An aspartate sits on a loop just beyond a helix in our target, a bacterial protein of the tautomerase family. Around it lies a site of mixed character, with alanine-rich helical surfaces and loops bearing arginines.

The target sequence: MPLVRIDLCRGKTAVHRAAIRDGVYRALCATFDVPEDDRFAIVTEHNPEDFSFDRSYLGVERSDDLVVVQLTVSRTRGVAQKKALYAAIAHNLSDEPGLRPDDVLVILAENGREDWSFGRGVASYIP

The starting binder, an antibody Fv: VH: QITLKESGPTLVKPTQTLTLTCTVSGFSVSKRAVHWIRQPPGKALEWLGVIYAIGLVVYNAAFMSRLTITKDNSKNQVVLTMNNMDPVDTATYYCARWERGEESKMYWGQGTLVTVSS VL: DIQMTQSPSSLSASVGDRVTITCKASQDIYENLAWYQQKPGKAPKLLIYDGIFRHTGVPDRFSGSGYGTDFTFTISSLQPEDIATYFCQQGYESPWTFGQGTKLEIK

Backbone model:
Amino acid sequence: MPLVRIDLCRGKTAVHRAAIRDGVYRALCATFDVPEDDRFAIVTEHNPEDFSFDRSYLGVERSDDLVVVQLTVSRTRGVAQKKALYAAIAHNLSDEPGLRPDDVLVILAENGREDWSFGRGVASYIP
Amino acid sequence: QITLKESGPTLVKPTQTLTLTCTVSGFSVSKRAVHWIRQPPGKALEWLGVIYAIGLVVYNAAFMSRLTITKDNSKNQVVLTMNNMDPVDTATYYCARWERGEESKMYWGQGTLVTVSS
Amino acid sequence: DIQMTQSPSSLSASVGDRVTITCKASQDIYENLAWYQQKPGKAPKLLIYDGIFRHTGVPDRFSGSGYGTDFTFTISSLQPEDIATYFCQQGYESPWTFGQGTKLEIK
């Protein structure tokens, strides 16, 4: 199960934010073998003064439409799947809501099966 | 019900090109990755490659010089093409789908035996 | 490529015996190890995923353990229907790689 966090500047519609969330989840289904009903996503809008980013880091030209996608997943996917995921996210978001690939920043954090508790104070992935 | 089915020739002569088709139902190849795996008689399984939903393909380096995996989303099919077949390529060929959820699942096709001989 | 070294290659045991098969990965694959049962002429059947979890419908006598590079598959009390070849698979990195298998026979 991936946890998805999406951070962007305030001023976009609910339709725009939903398209981003849905595009990220379709990419997870398509490349990380995630079931379509496996959804944990948090979308947070920020005032522009609180959303600071380098506009040209590594030669990527970012605009005020920048979306930061942070994913937390178990350490169960290799480099080929990760490359496929980044490409699929950029593709899906360029299709809808129409983001430039330069405005899609993805950070993947991996953990072990012992690092998940889905409730009740239980280590959910430990037998 | 999720099913995968391999179809194509069962006998191929050395140097010929093999073309196998995986027809799937219960899911869409436009939304899910499909793997090709083969098993020579009496030997270990060999992973050939995967085609992801967006069309990106990752090949096993041992086969990539003569292997092509494509798909047709409208027909819900994945196609394996392997050039320059040799008797050592005699194997049962499977297409398969992997899923990670609350429970991981592996869906195999029935497999098709391809014999390479003169 | 990640090599999967499985042992033993064959095993003969009596009904009721405890059977153990091992798999060693040439590099860290964390929990990403699956165990399969294969009967002649059939596609493989997934028994254990992520090293330790039983797939739905798999009897409790089948279990897996391990993490990193060293993995163990156990049948706690062998049954006549357990005659098959068993093999491990890593799915962490491409290419996926498989153990050579352990042929299990009943005495």
């Amino acid at each position: 199960m991936p946890l998805v966090r999406i951070d962007l500047c305030r001023g976009k519609t609910a339709v725009h934010r939903a398209a981003i969330r849905d595009g990220v989840y379709r990419a997870l289904c398509a490349t990380f073998d995630v079931p379509e009903d496996d959804r944990f996503a948090i979308v947070t809008e920020h005032n522009p003064e609180d959303f600071s980013f380098d506009r040209s880091y590594l030669g990527v030209e970012r605009s005020d439409d920048l979306v930061v996608v942070q994913l937390t997943v178990s350490r169960t996917r290799g480099v080929a799947q990760k490359k496929a995921l980044y490409a699929a996210i950029a593709h899906n978001l360029s299709d809808e809501p129409g983001l430039r690939p330069d405005d899609v920043l993805v950070i993947l954090a991996e953990n072990g099966r012992e690092d998940w508790s889905f409730g009740r104070g239980v280590a959910s992935y430990i037998p | 019900q999720i099913t995968l089915k391999e179809s194509g020739p069962t006998l191929v002569k050395p140097t010929q090109t093999l073309t196998l088709t995986c027809t799937v139902s219960g899911f869409s190849v436009s939304k899910r990755a499909v793997h090709w795996i083969r098993q020579p008689p009496g030997k270990a399984l060999e992973w050939l490659g995967v085609i992801y939903a967006i069309g990106l393909v990752v090949y096993n380096a041992a086969f990539m010089s003569r292997l092509t995996i494509t798909k047709d989303n409208s027909k819900n099919q994945v196609v394996l093409t392997m050039n320059n077949m040799d008797p050592v390529d005699t194997a049962t060929y499977y297409c398969a789908r992997w899923e990670r959820g609350e429970e991981s699942k592996m869906y195999w096709g029935q497999g098709t035996l391809v014999t390479v001989s003169s | 490529d990640i090599q999967m070294t499985q042992s033993p290659s064959s095993l003969s045991a009596s009904v009721g015996d405890r059977v153990t098969i091992t798999c060693k990965a040439s590099q860290d694959i964390y929990e990403n190890l699956a165990w399969y049962q294969q009967k002649p002429g059939k596609a493989p059947k997934l028994l254990i995923y992520d090293g330790i979890f039983r797939h739905t419908g798999v009897p409790d006598r089948f279990s897996g353990s391990g993490y990193g590079t060293d993995f163990t598959f156990t049948i706690s009390s062998l049954q006549p229907e357990d005659i098959a070849t068993y093999f491990c698979q890593q799915g962490y990195e491409s290419p996926w790689t498989f153990g050579q298998g352990t042929k299990l026979e009943i005495k």

Every structure and binding effect here is inferred by computation, not observed in an experiment. Binder residues are marked VH or VL, the rest belong to the target, and numbering runs sequentially along each chain. Each mutant is compared with the template, the best design so far.

## VH 100 and VL 31

Q: What would you expect glutamine in place of VH Arg100, with aspartate in place of VL Glu31, to do to binding?

A: Probably weaken it, the prediction says. In the template, VH Arg100 lies against Asp33 and Thr76 and hydrogen-bonds to their backbones, while VL Glu31 also rests on Thr76. Shorter side chains may fall short of these loops, but the mutant cannot be placed reliably, and neither swap can be singled out. The template stays.

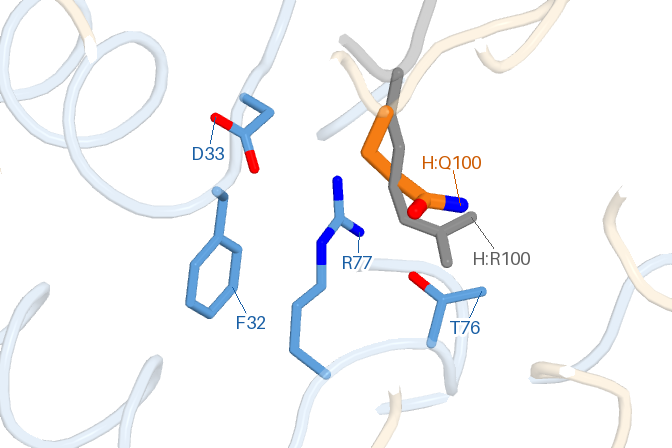
Glutamine (orange) in place of VH Arg100 (gray), with the target's Phe32, Asp33, Thr76 and Arg77 in blue. These views use one predicted model apiece and draw its polar contacts as dashes; the text follows the consensus of the predictions, so the two can differ.

## VL 31 and VL 53

Q: Is aspartate in place of VL Glu31, with tyrosine in place of VL Phe53, tolerated?

A: No, predicted affinity falls. VL Phe53 lies against Pro127, a natural pairing of rings. The mutant adds a hydroxyl there and shortens the acid beside Thr76. Either could be responsible, and no dependable structure emerges to tell us which.

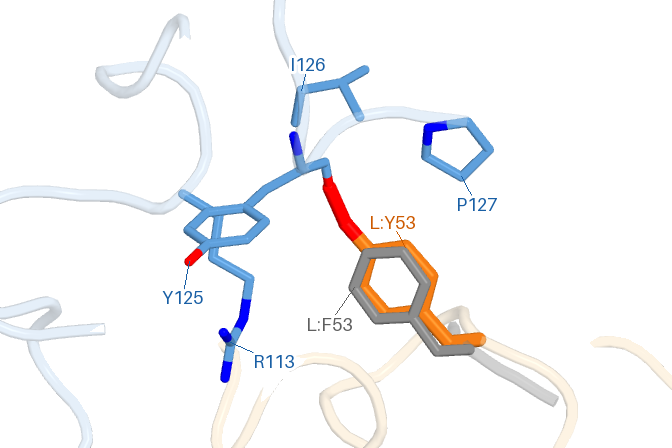
Tyrosine in place of VL Phe53, with the target's Arg113, Tyr125 and Pro127.

## VH 52 and VL 94

Q: Would glycine in place of VH Tyr52, with tryptophan in place of VL Ser94, be a step backward?

A: Yes, modelled binding worsens. VH Tyr52 bridges Thr31 and Ala84 on the helices, whereas VL Ser94 only grazes Ala80. Glycine may leave a hollow and tryptophan may crowd its neighbours, though the mutant's arrangement is uncertain.

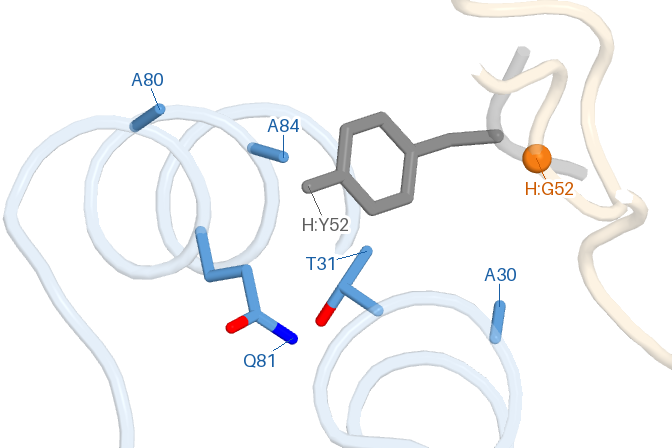
Glycine in place of VH Tyr52, with the target's Thr31, Ala80 and Ala84.

## VH 31

Q: With arginine in place of VH Lys31, should we expect to keep, gain or lose binding?

A: We expect a gain. Like the lysine, the arginine merely brushes Cys29, Ala30 and Glu36, so the contacts do not explain it. Its broader charged group might suit the acidic Glu36, but that is conjecture. This mutant becomes the template.

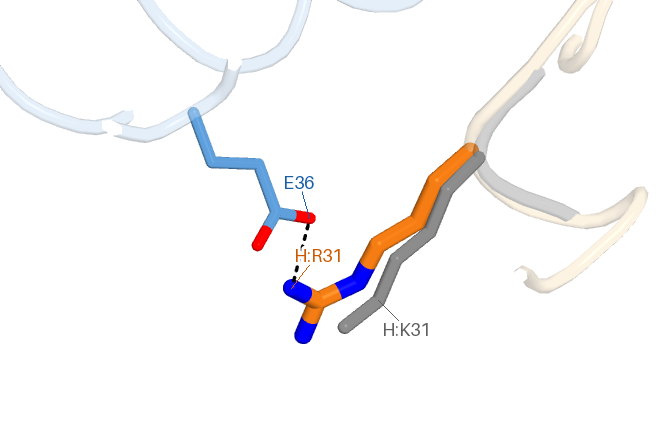
Arginine in place of VH Lys31, with the target's Glu36.

## VH 52 and VH 100

Q: What do you suppose tryptophan in place of VH Tyr52, with tyrosine in place of VH Arg100, does to binding?

A: It is predicted to weaken it greatly, and no trustworthy complex results. Tryptophan may be too bulky between Thr31 and Ala84, and a stiff, neutral ring may not follow arginine's path along Asp33 and Thr76. We keep neither swap.

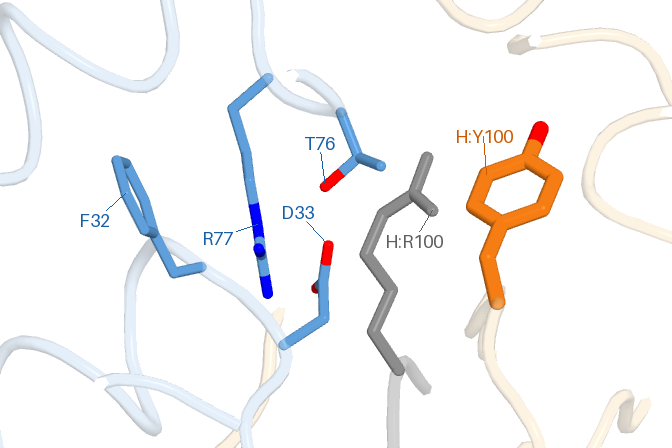
Tyrosine in place of VH Arg100, laid onto the template's pose, with the target's Asp33, Thr76 and Arg77.

## VH 100 and VL 92

Q: Can the binder tolerate methionine in place of VH Arg100 together with asparagine in place of VL Tyr92?

A: No, computed affinity drops sharply. VL Tyr92 covers Thr76 and Arg77, and its backbone hydrogen-bonds to that of Gly78. Asparagine gives up the broad ring, while methionine offers length without arginine's charge or side-chain hydrogen-bond donors. Both could loosen the hold on this loop, but the mutant's own contacts are unresolved.

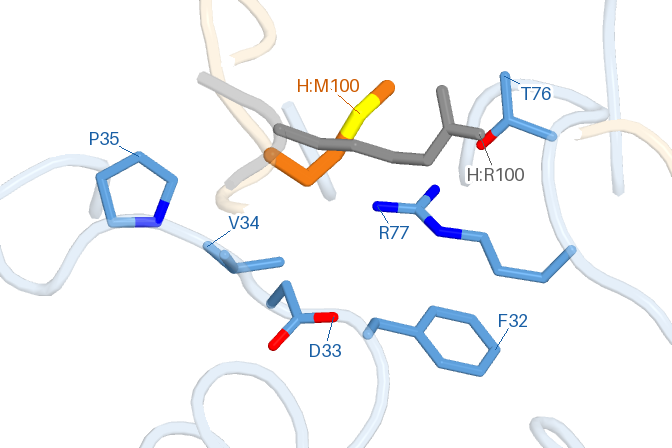
Methionine in place of VH Arg100, with the target's Asp33, Pro35, Thr76 and Arg77.

## VH 100

Q: Would glutamine in place of VH Arg100, on its own, set the binder back?

A: Yes, predicted binding is far worse, with no convincing fit to the target. This time a single swap is accountable. Although VH Arg100 sits near the like-charged Arg77, its reach toward Thr76 and its positive charge beside Asp33 plausibly outweigh that repulsion. Glutamine is polar, but shorter and neutral.

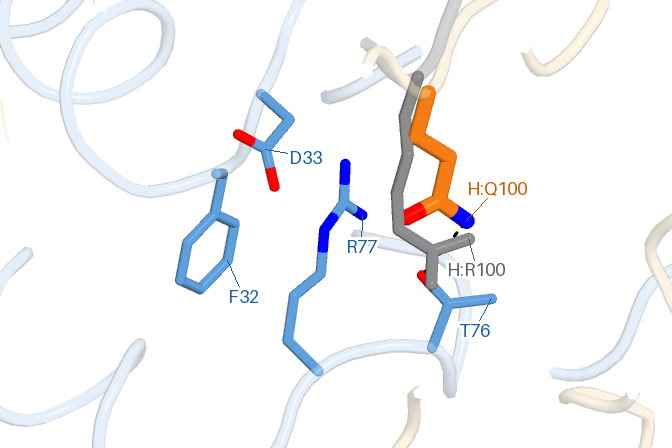
Glutamine in place of VH Arg100, with the target's Phe32, Asp33, Thr76 and Arg77.

## VH 33 and VH 52

Q: Does a mutant with valine in place of VH Ala33 and arginine in place of VH Tyr52 keep, gain or lose binding?

A: It is expected to lose a great deal. VH Ala33 only skims Ala30, and a branched valine may not fit there. Arginine brings a charge to the uncharged patch of Thr31 and Ala84, where the ring sits in the template. Without a reliable model of the complex, both remain suspects.

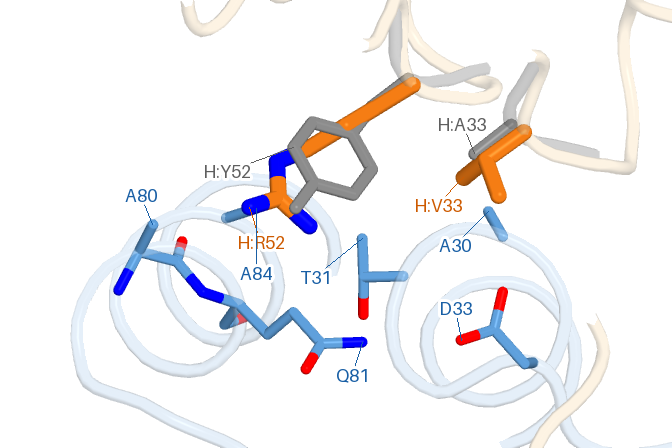
Arginine in place of VH Tyr52 and valine in place of VH Ala33, laid onto the template's pose, with the target's Ala30, Thr31 and Ala84.

## Leucine at VH 32

Q: What, if anything, would leucine in place of VH Arg32 do to binding?

A: Probably weaken it, by the calculation. In the template, VH Arg32 leans on Cys29 and hydrogen-bonds to the backbones of Cys29 and Val34, where helix gives way to loop. The mutant's placement is unsure, but a leucine side chain cannot donate hydrogen bonds, which may be the reason.

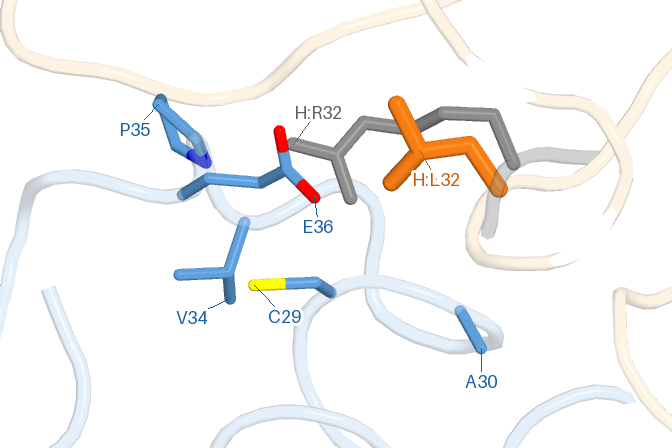
Leucine in place of VH Arg32, with the target's Cys29, Val34 and Glu36.

## Tyrosine at VH 32

Q: Is tyrosine in place of VH Arg32 tolerated?

A: No, modelled affinity is lost, and again the bound structure is in doubt. Since neither leucine nor a hydroxyl-bearing ring serves, we can infer that the backbone at Cys29 and Val34 prefers arginine's long, flexible, charged donor. The arginine stays.

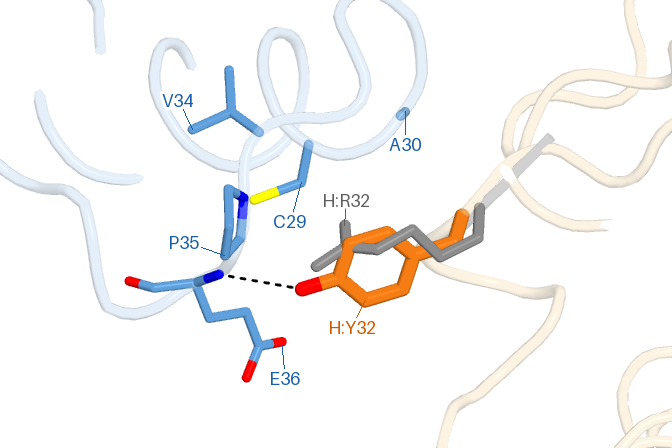
Tyrosine in place of VH Arg32, with the target's Cys29, Val34 and Glu36.

## VH 58 and VL 32

Q: Would tyrosine in place of VH Val58, with threonine in place of VL Asn32, be a step backward?

A: No, it is a predicted step forward. VH Tyr58 rests on Ala80 as the valine does, perhaps offering it more surface. VL Asn32 hydrogen-bonds to the Arg75 backbone and presses on Thr76, while the threonine touches them only lightly.

Elsewhere, VH Ile54 settles against His91, VL Tyr92 closes on Gly78, and VH Arg100 trades its hydrogen bond with the Thr76 backbone for one with the side chain. Better packing overall may explain the gain, but neither swap can claim it alone. Both enter the template.

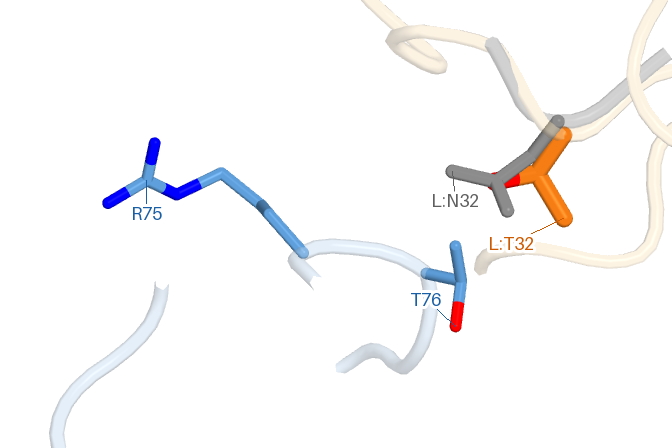
Threonine in place of VL Asn32, with the target's Arg75 and Thr76.

## VH 98

Q: With alanine in place of VH Trp98, do you expect binding to hold, rise or fall?

A: It is computed to rise. The tryptophan presses against Asp33, which the alanine scarcely reaches, and VH Arg100 loses its hydrogen bond to Thr76. Lost contacts hardly explain a gain, though a bulky, largely nonpolar ring may crowd the aspartate or shield it from water. The alanine is carried forward.

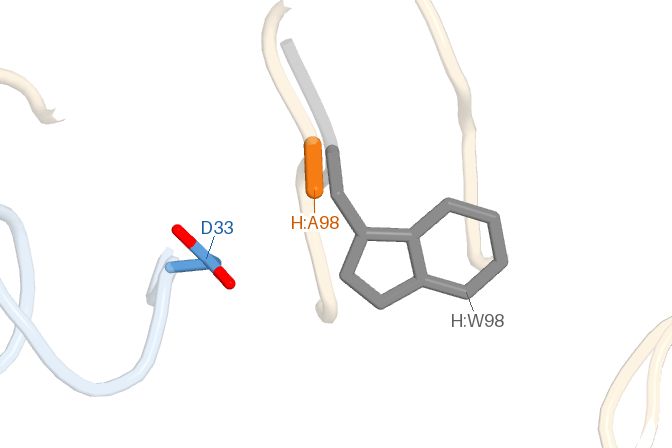
Alanine in place of VH Trp98, with the target's Asp33.

## VH 31 and VL 94

Q: What should tyrosine in place of VH Arg31, with glycine in place of VL Ser94, do to binding?

A: Weaken it severely, according to the prediction. In this template VH Arg31 lies against Arg26, and tyrosine keeps that contact while removing the pairing of like charges. Glycine loses serine's faint touch on Ala80. Such small changes do not account for so large a loss. Glycine might slacken its loop, but the swaps are not separated, and both are dropped.

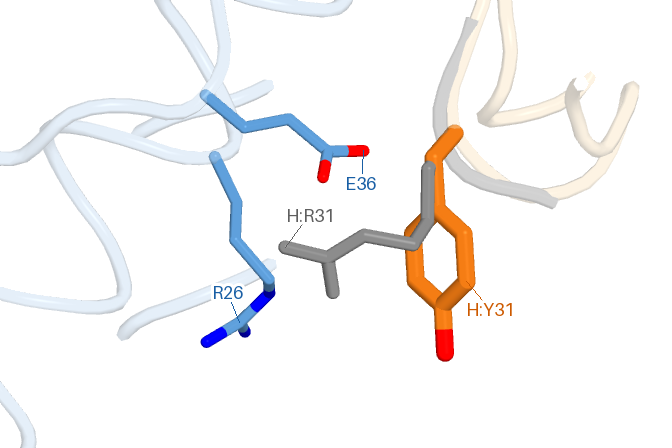
Tyrosine in place of VH Arg31, with the target's Arg26 and Glu36.

## VL 93

Q: Does the binder tolerate asparagine in place of VL Glu93?

A: No, expected affinity declines. The glutamate lies along Gly78 and Val79 and hydrogen-bonds to the backbones of Val79 and Ala80. Asparagine keeps only the Gly78 contact and the bond to Val79, although VH Arg100 regains its bond to Thr76. A helix begins at Val79, and its exposed backbone amides plausibly favor a long, negative side chain over a short, neutral one. The template stands.

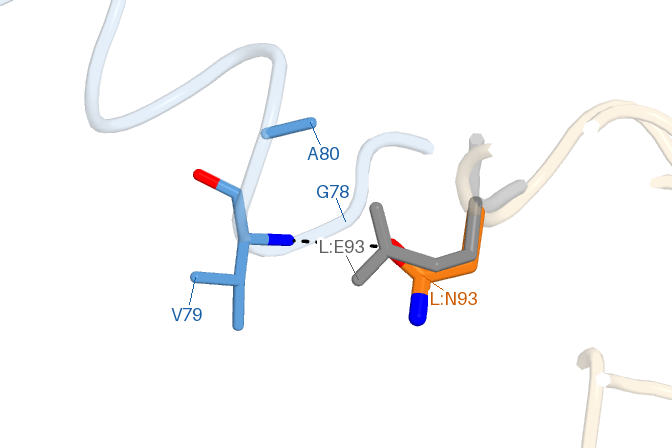
Asparagine in place of VL Glu93, with the target's Gly78, Val79 and Ala80.

## What this target wants

The best design has arginine in place of VH Lys31, tyrosine in place of VH Val58, alanine in place of VH Trp98 and threonine in place of VL Asn32. It is predicted to bind far better than the start, with moderate confidence in its modelled interface.

Its sequence: VH: QITLKESGPTLVKPTQTLTLTCTVSGFSVSRRAVHWIRQPPGKALEWLGVIYAIGLVYYNAAFMSRLTITKDNSKNQVVLTMNNMDPVDTATYYCARAERGEESKMYWGQGTLVTVSS VL: DIQMTQSPSSLSASVGDRVTITCKASQDIYETLAWYQQKPGKAPKLLIYDGIFRHTGVPDRFSGSGYGTDFTFTISSLQPEDIATYFCQQGYESPWTFGQGTKLEIK

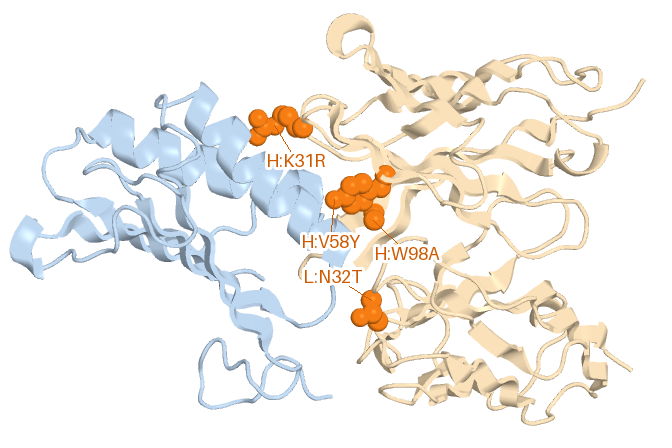
The whole final complex, with the target pale blue, the binder pale orange and the side chains that differ from the start as orange spheres.

The predictions favor long, charged residues that meet the target's backbone: VH Arg100 at Asp33, VH Arg32 at Cys29 and Val34, and VL Glu93 at Val79 and Ala80. Single swaps support each of these, and also favor arginine over lysine at VH 31 and a small side chain at VH 98.

The favored design also sets aromatic rings against the target: VH Tyr52 on Thr31 and Ala84, VH Tyr58 on Ala80, VL Tyr92 along Thr76 to Gly78, and VL Phe53 on Pro127. Evidence for these, as for VL Thr32, is softer because it comes only from paired swaps.

The predictions argue against neutral replacements at VH 32, VH 100 or VL 93, and against tryptophan at VH 98 beside Asp33. They also caution against judging a swap by contacts alone, since a mutant can shed a hydrogen bond and still be expected to bind better.